The binder, an antibody Fv, covers a largely helical surface of a DUF3077 domain-containing protein from Sphingomonas, where alanines, leucines and isoleucines lie among polar and charged residues.

Target: MTNTRDRLSDADQAVTAVANCIASVALGFAEAGQIEAANKMMNLFEQLNNQLLPPGHYRNWLQSAVDAHRIGLKTSGLDDRQS

Starting antibody: VH: EVQLVQSGAEVKKPGSSVKVSCKASGYTFTNVVFHWVRQAPGQSLEWIGYINPKKGEADYNQKFKNRATLTVDNPTNTAYMELSSLRSEDTAFYYCVNTVYFRFYWGQGTLVTVSS VL: DIQLTQSPSTLSASVGDRVTITCRASESLAEGYADGLTWFQQKPGKAPKLLMYAASFLQSGVPSRFSGSGSGTEFTLTISSLQPDDFATYYCQQLKSKPYSFGQGTKVEVK

Structure prediction before any mutation:
Amino acid sequence: MTNTRDRLSDADQAVTAVANCIASVALGFAEAGQIEAANKMMNLFEQLNNQLLPPGHYRNWLQSAVDAHRIGLKTSGLDDRQS
Amino acid sequence: EVQLVQSGAEVKKPGSSVKVSCKASGYTFTNVVFHWVRQAPGQSLEWIGYINPKKGEADYNQKFKNRATLTVDNPTNTAYMELSSLRSEDTAFYYCVNTVYFRFYWGQGTLVTVSS
Amino acid sequence: DIQLTQSPSTLSASVGDRVTITCRASESLAEGYADGLTWFQQKPGKAPKLLMYAASFLQSGVPSRFSGSGSGTEFTLTISSLQPDDFATYYCQQLKSKPYSFGQGTKVEVK
Repeated sequence: MTNTRDRLSDADQAVTAVANCIASVALGFAEAGQIEAANKMMNLFEQLNNQLLPPGHYRNWLQSAVDAHRIGLKTSGLDDRQS
Repeated sequence: EVQLVQSGAEVKKPGSSVKVSCKASGYTFTNVVFHWVRQAPGQSLEWIGYINPKKGEADYNQKFKNRATLTVDNPTNTAYMELSSLRSEDTAFYYCVNTVYFRFYWGQGTLVTVSS
Repeated sequence: DIQLTQSPSTLSASVGDRVTITCRASESLAEGYADGLTWFQQKPGKAPKLLMYAASFLQSGVPSRFSGSGSGTEFTLTISSLQPDDFATYYCQQLKSKPYSFGQGTKVEVK
């Protein structure tokens, strides 16, 4: 159970900030019509996340930004490239 | 910058049809979809469907599939929602929503009143 | 169809209060490690405004006093210190599967 933000470690806060930042950068590229760039960036981020972090809470947290990106593609009708 | 302007309020009799327009202004929304959502006065929001203007294909909430028609006129950047066989429970504000990823641009809403 | 149930339906609060609104889904909203759950704020006579996406991601330009948490079937929206501008009705919406349904709303009003 997550308490308040004041009880998160510095590492927890940093990982959360990275997840939000990468998701926001992907949004910016998508808004500029740079969907392929956003996808390439997110695929690379996913690869690095799996390469640099062991299975666990922080890897899952950073993966959530990648999965949020994919939800955004679906709701905007942009996931057709996946099929 | 991006604006969605919808057609004006309508008063309709039961059994008739209504067609609401939604004109998008601003640049470069070629990779967006138009969602339609309604809200009866004092009630929650209800998703009607969306249309992909690039493909011309629509997908509907099953509740509306036999009565709602979503179309787009790409030269004018205008989306349309037509609802047929109107009933009193169709009285609602109808919103068009232009989506780019998680960016949501809402029209001002169109009140459709169905009364005998 | 996925049903979303919000609680409470109405909440009375004062400026400065910590406010928590709950949204419960009839099915898991998980898509990998993200959840297809959005939060909107609506004021009378206005269209809804997006606050949070994918459960915990804060929309650009939304004050940081808003935060979202939860996963699977249970989600919360928290306002850490309620401001006068925050008296409104709040809705959750799921984006997991069509139809993209909404919760019934939570009205936050002046105590």

All structures and outcomes here are computed predictions, and none comes from an assay. H: and L: mark the binder's heavy and light chains, and unprefixed residues are the target's. Numbering is sequential along each chain. Each mutant is compared with the parent, the best design so far, and its changes are kept only if it scores higher.

What does H:V100D + L:Y53L do?

Prediction: Predicted affinity decreases. In CDR-H3, valine rests against E31, while aspartate loses that contact, plausibly through repulsion between the two acids. The framework leucine loses tyrosine's faint touch on A23 and S24.

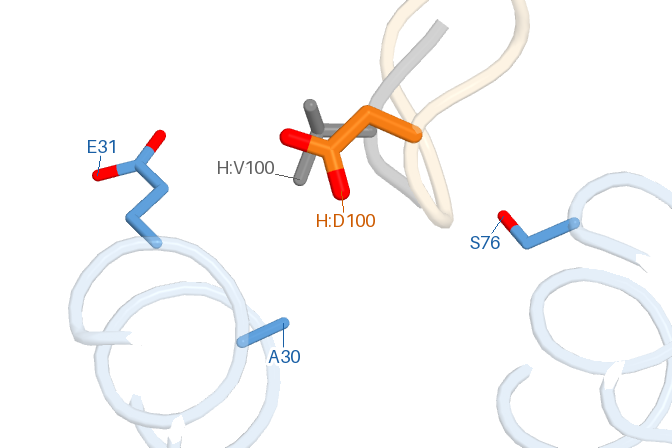
H:V100D near A30, E31 and S76, with the old side chain gray, the new orange and target residues blue. These views use one predicted model apiece and draw its polar contacts as dashes; the text counts only contacts that most of the models share.

How does H:N31L + H:V33A + H:V100L fare?

Prediction: It scores above the parent and replaces it. H:L100 reaches A30 as well as E31, suggesting that a longer nonpolar side chain fits here. In CDR-H1, H:A33 adds a backbone hydrogen bond with S76, while H:L31 remains peripheral.

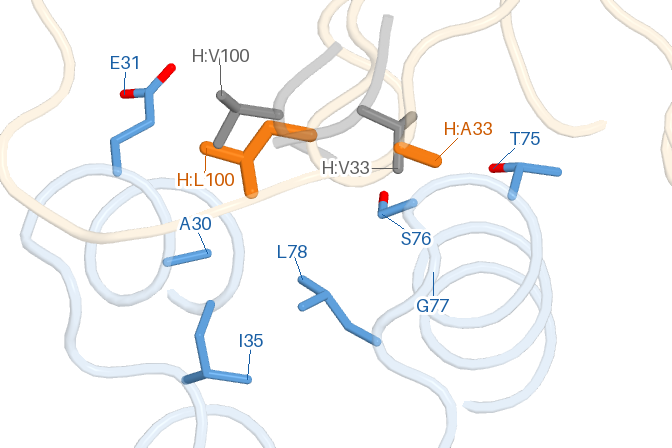
H:V100L and H:V33A with A30, E31 and S76.

What follows from H:T28K + H:N52L + L:G32H?

Prediction: Predicted affinity is lower. The CDR-L1 histidine gains a hydrogen bond to D67, but the CDR-H1 lysine loses threonine's bond to the E31 backbone, which may matter more. H:L52, like the asparagine, only grazes G77.

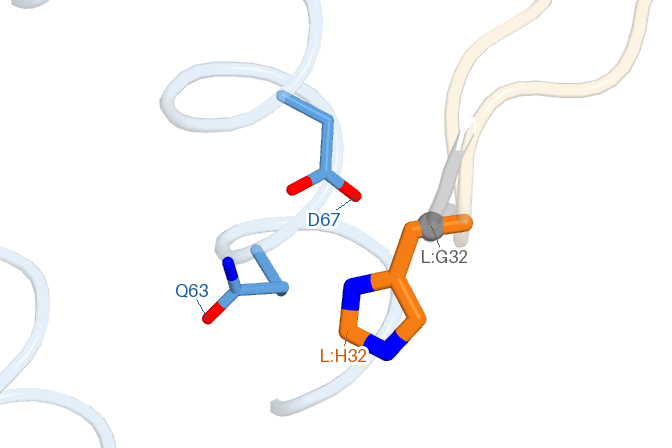
L:G32H beside Q63 and D67.

How does H:F102Y + L:Y33F + L:A34G compare?

Prediction: A large predicted loss. The binder shifts, and H:Y102 leaves I71 and G72 to bond with the A23 backbone. In CDR-L1, phenylalanine abandons tyrosine's site on N60, Q63 and S64, and glycine loses alanine's packing. Any of the three could be responsible.

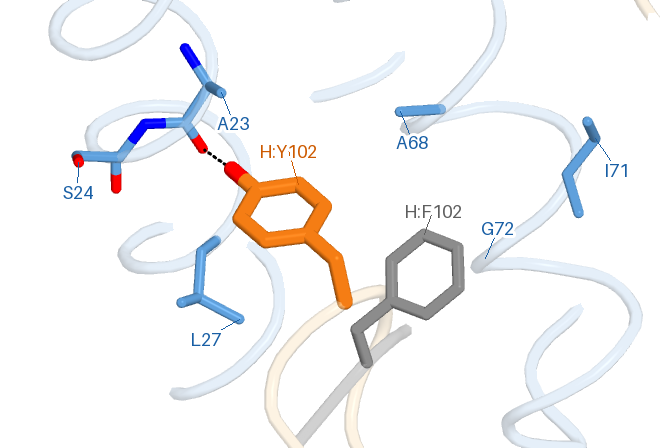
H:F102Y among A23, A68, I71 and G72.

What is the effect of L:Y33R + L:F57M?

Prediction: The pair is predicted to impair binding. Arginine preserves tyrosine's contacts, so the likelier cause lies in CDR-L2. There the phenylalanine ring spans A19, N20, A23, S64 and A65, whereas methionine meets only A68.

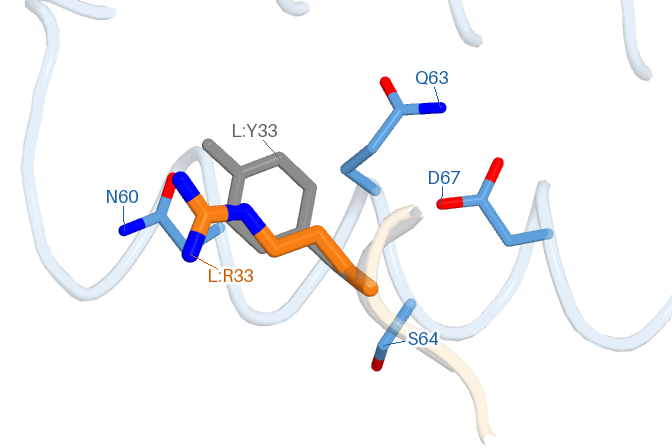
L:Y33R with N60, Q63, S64 and D67.

Where does H:Y101N + L:G36Y + L:L95N land?

Prediction: It scores far below the parent. H:Y101 lay against A30, H69, G72 and L73. Asparagine, probably too small and polar for that patch, moves to E31 as the binder shifts. New hydrogen bonds from L:Y36 to K74 and L:N95 to T75 do not appear to compensate.

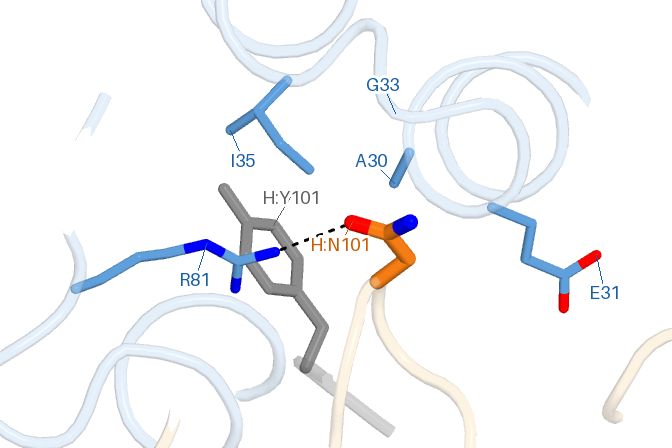
H:Y101N near A30, E31 and I35, with the old binder overlaid on the new pose.

What happens with H:T99G + L:K96Y?

Prediction: Predicted affinity increases, and both changes are kept. Glycine gives up threonine's hydrogen bonds to T75 and S76, while the CDR-L3 tyrosine retains a backbone bond to K74. New packing of H:L100 on L27 and L:F57 on A68 may help, but the contacts offer no clear explanation.

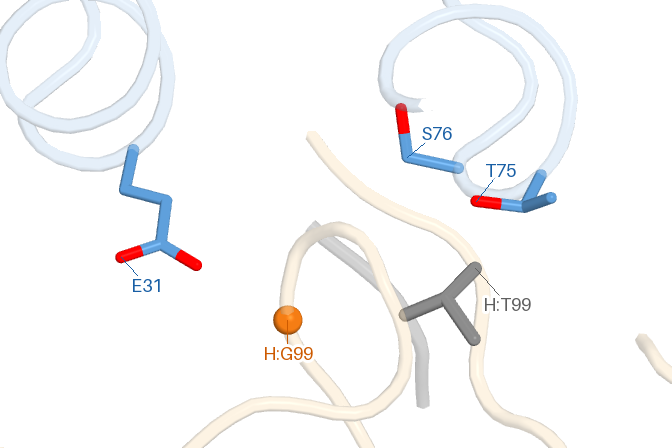
H:T99G near E31, T75 and S76.

How does H:L31T + H:Y101F + L:Y33N + L:S56Y fare?

Prediction: Predicted affinity is much lower. H:T31 loses contact with G33, and although L:Y56 reaches W61, neighboring L:F57 leaves A23 and A68. H:F101 loses tyrosine's bonds to A68 and G72 but packs broadly, and L:N33 stays in place, so the size of the drop is hard to explain.

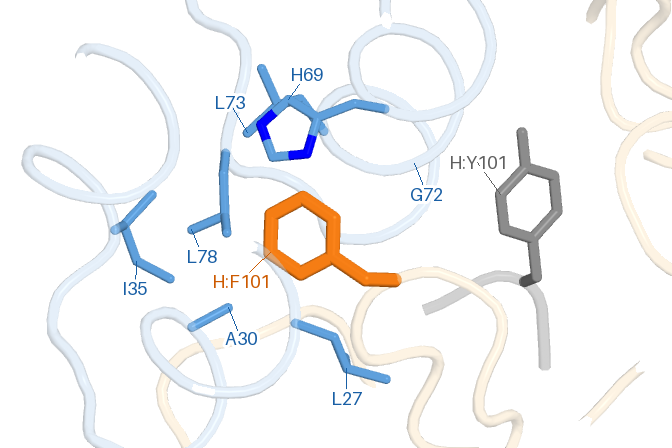
H:Y101F among L27, H69 and L73, with the old binder overlaid on the new pose.

What does L:A54R + L:S56Q do in CDR-L2?

Prediction: Predicted affinity decreases sharply. Arginine keeps alanine's contact with A68 and bonds to S64, but the binder shifts and L:F57 loses A19, A23 and S64. Glutamine finds no lasting partner. Arginine may be too bulky here.

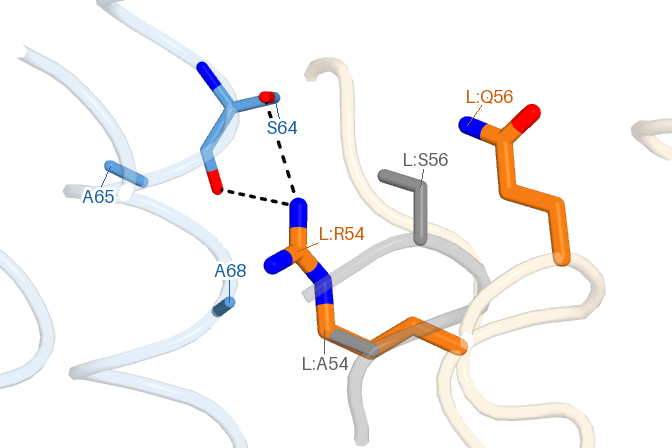
L:A54R and L:S56Q with S64, A65 and A68.

How does H:F29G + H:G99I + H:Y101L + L:E31Y compare?

Prediction: A predicted gain makes this the new parent. H:L101 settles among L27, A30, I35, H69, G72 and L73, a mostly nonpolar pocket that plausibly suits leucine. Both it and H:I99 form backbone bonds to S76. L:Y31 trades a salt bridge with K74 for packing on R70, keeping I71, and H:G29 stays off the interface. No change can be credited alone.

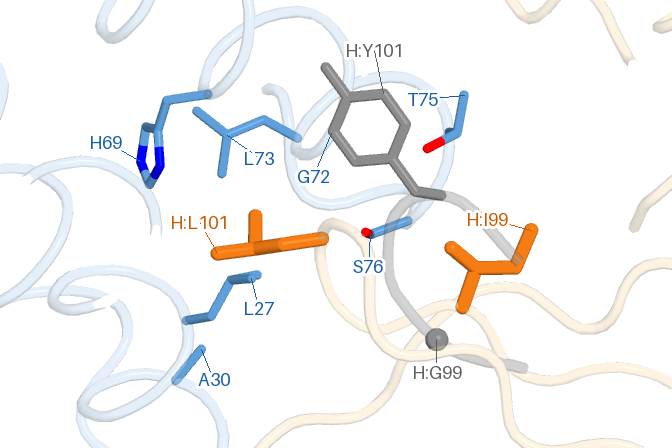
H:Y101L and H:G99I with L27, L73 and S76, the old binder overlaid on the new pose.

What follows from L:S56P + L:L58I?

Prediction: Predicted affinity is essentially unchanged, so the parent stays. Proline skims N20 as serine did, and isoleucine keeps a bond to N20 made through its backbone, which probably explains the tolerance.

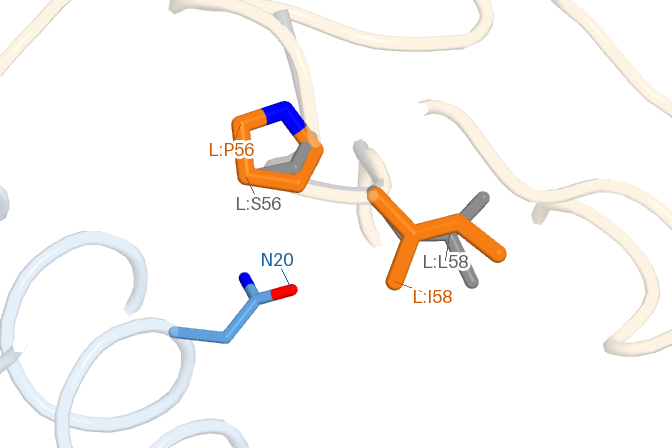
L:L58I and L:S56P beside N20.

Where does H:V32T + H:R103M + L:A34H land?

Prediction: It is predicted to impair binding severely. Methionine cannot keep the CDR-H3 arginine's salt bridge with E31. Histidine exchanges S64 for I71, perhaps crowding a site where alanine fit, and H:L101 loses L27 and I35. Threonine preserves valine's contacts.

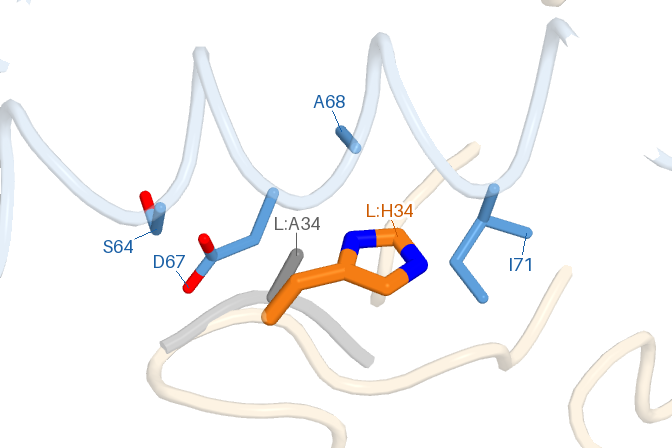
L:A34H with S64, D67, A68 and I71.

What is the effect of H:L31N + H:Y105G + L:Y53R?

Prediction: A predicted loss. Arginine replaces the framework tyrosine's packing on A23 and L27 with a hydrogen bond to N20, apparently displacing L:F57 and L:L58 from that residue. Both heavy-chain positions had only marginal contacts.

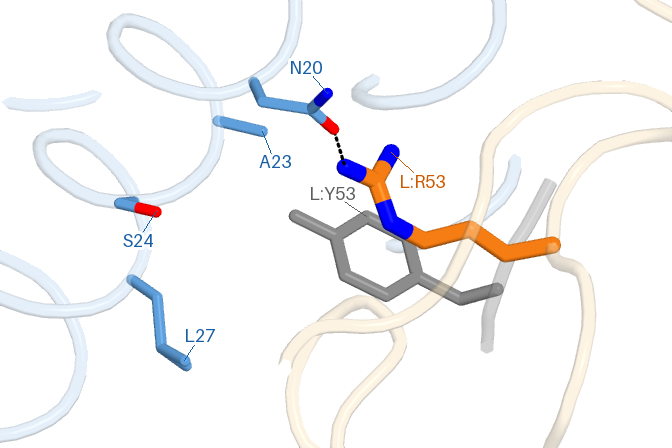
L:Y53R near N20, A23 and L27.

What happens with L:Y31F + L:D35E + L:F57Y + L:L58Y?

Prediction: It scores about level with the parent, which is retained. L:F31 still covers I71, L:E35 remains marginal and L:Y58 keeps the backbone bond to N20. L:Y57 preserves most of the ring's packing and adds hydrogen bonds to S64 and A65, without evident net benefit.

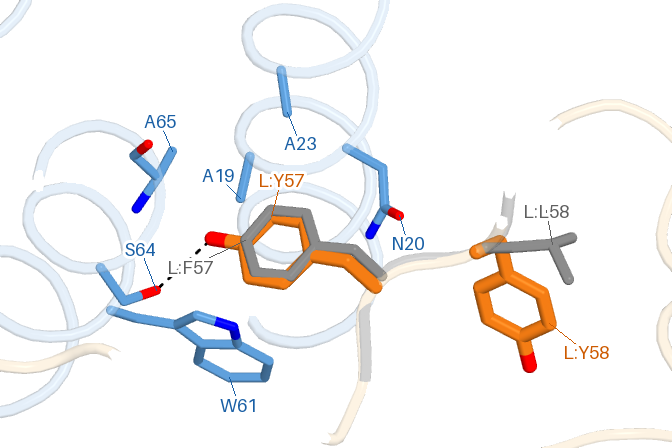
L:F57Y and L:L58Y with N20, S64 and A65.

How does H:V32L + H:L100M + L:G32P + L:S56T fare?

Prediction: It scores below the parent. Methionine adds contact with L27, but H:L32 loses valine's packing on S76, and H:N52 loses its bond to G77. The new light-chain residues stay peripheral, so a poorer fit around S76 is one possible cause.

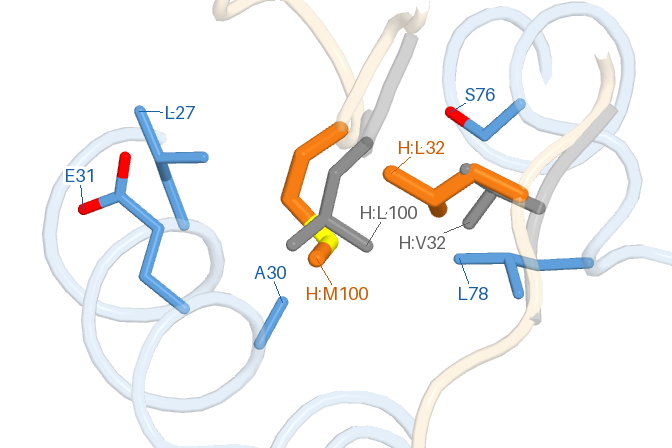
H:L100M and H:V32L with L27, S76 and L78.

What does H:A33Q + H:Y105M + L:Y31R + L:Y33N do?

Prediction: Predicted affinity is lower. Glutamine loses alanine's backbone bond with S76, and arginine brings a positive charge close to K74. Both are plausible costs. L:N33 keeps tyrosine's contacts, and H:M105 makes none that last.

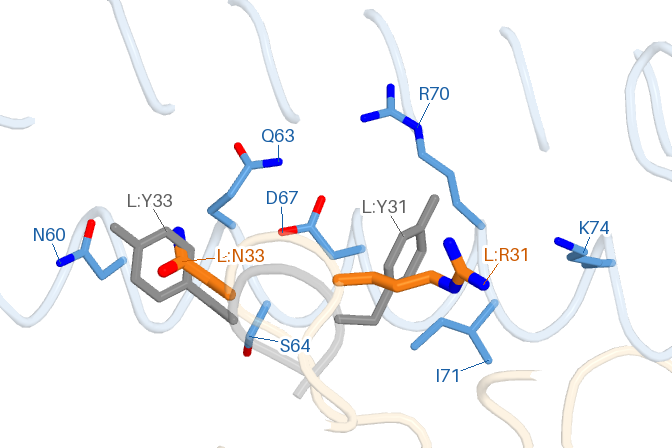
L:Y33N and L:Y31R with N60, D67, I71 and K74.

How does H:L101M + L:A34L + L:Y53L compare?

Prediction: Predicted affinity decreases greatly. Methionine loses I35, L:L53 leaves A23 and L27 for A68, and L:L58 loses its bond to N20. L:L34 keeps alanine's partners, though its bulk may strain the fit.

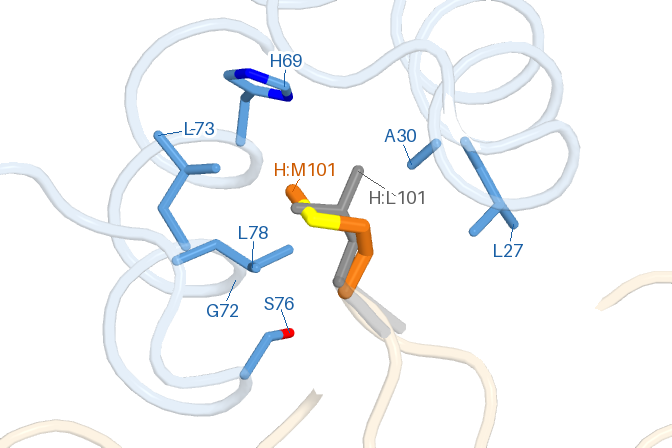
H:L101M among L27, A30, H69 and L73.

The best design scores far above the start. It carries H:F29G + H:N31L + H:V33A + H:T99I + H:V100L + H:Y101L + L:E31Y + L:K96Y.

Its sequence: VH: EVQLVQSGAEVKKPGSSVKVSCKASGYTGTLVAFHWVRQAPGQSLEWIGYINPKKGEADYNQKFKNRATLTVDNPTNTAYMELSSLRSEDTAFYYCVNILLFRFYWGQGTLVTVSS VL: DIQLTQSPSTLSASVGDRVTITCRASESLAYGYADGLTWFQQKPGKAPKLLMYAASFLQSGVPSRFSGSGSGTEFTLTISSLQPDDFATYYCQQLYSKPYSFGQGTKVEVK

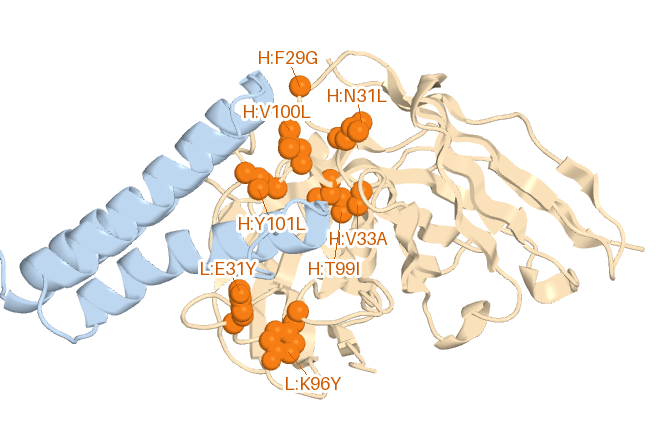
The final complex, with the target pale blue, the binder pale orange and side chains that differ from the start as orange spheres.

Because changes always come in groups, preferences at single positions are inferences. The predictions favor a nonpolar CDR-H3 center, with H:L100 on A30 and E31, H:L101 in the pocket around L27 and L73, and H:F102 on A68, I71 and G72. Beside them, positively charged H:R103 pairs with E31. Small H:A33 joins H:I99 and H:L101 in backbone bonds to S76.

On the light chain, the predictions favor aromatic rings at L:Y31, L:Y33, L:Y53 and L:F57, with small side chains at L:A34 and L:A54. They disfavor an acid near E31, a positive charge near K74, a small polar replacement for H:L101, bulk in place of either light-chain alanine, and loss of the rings covering A23.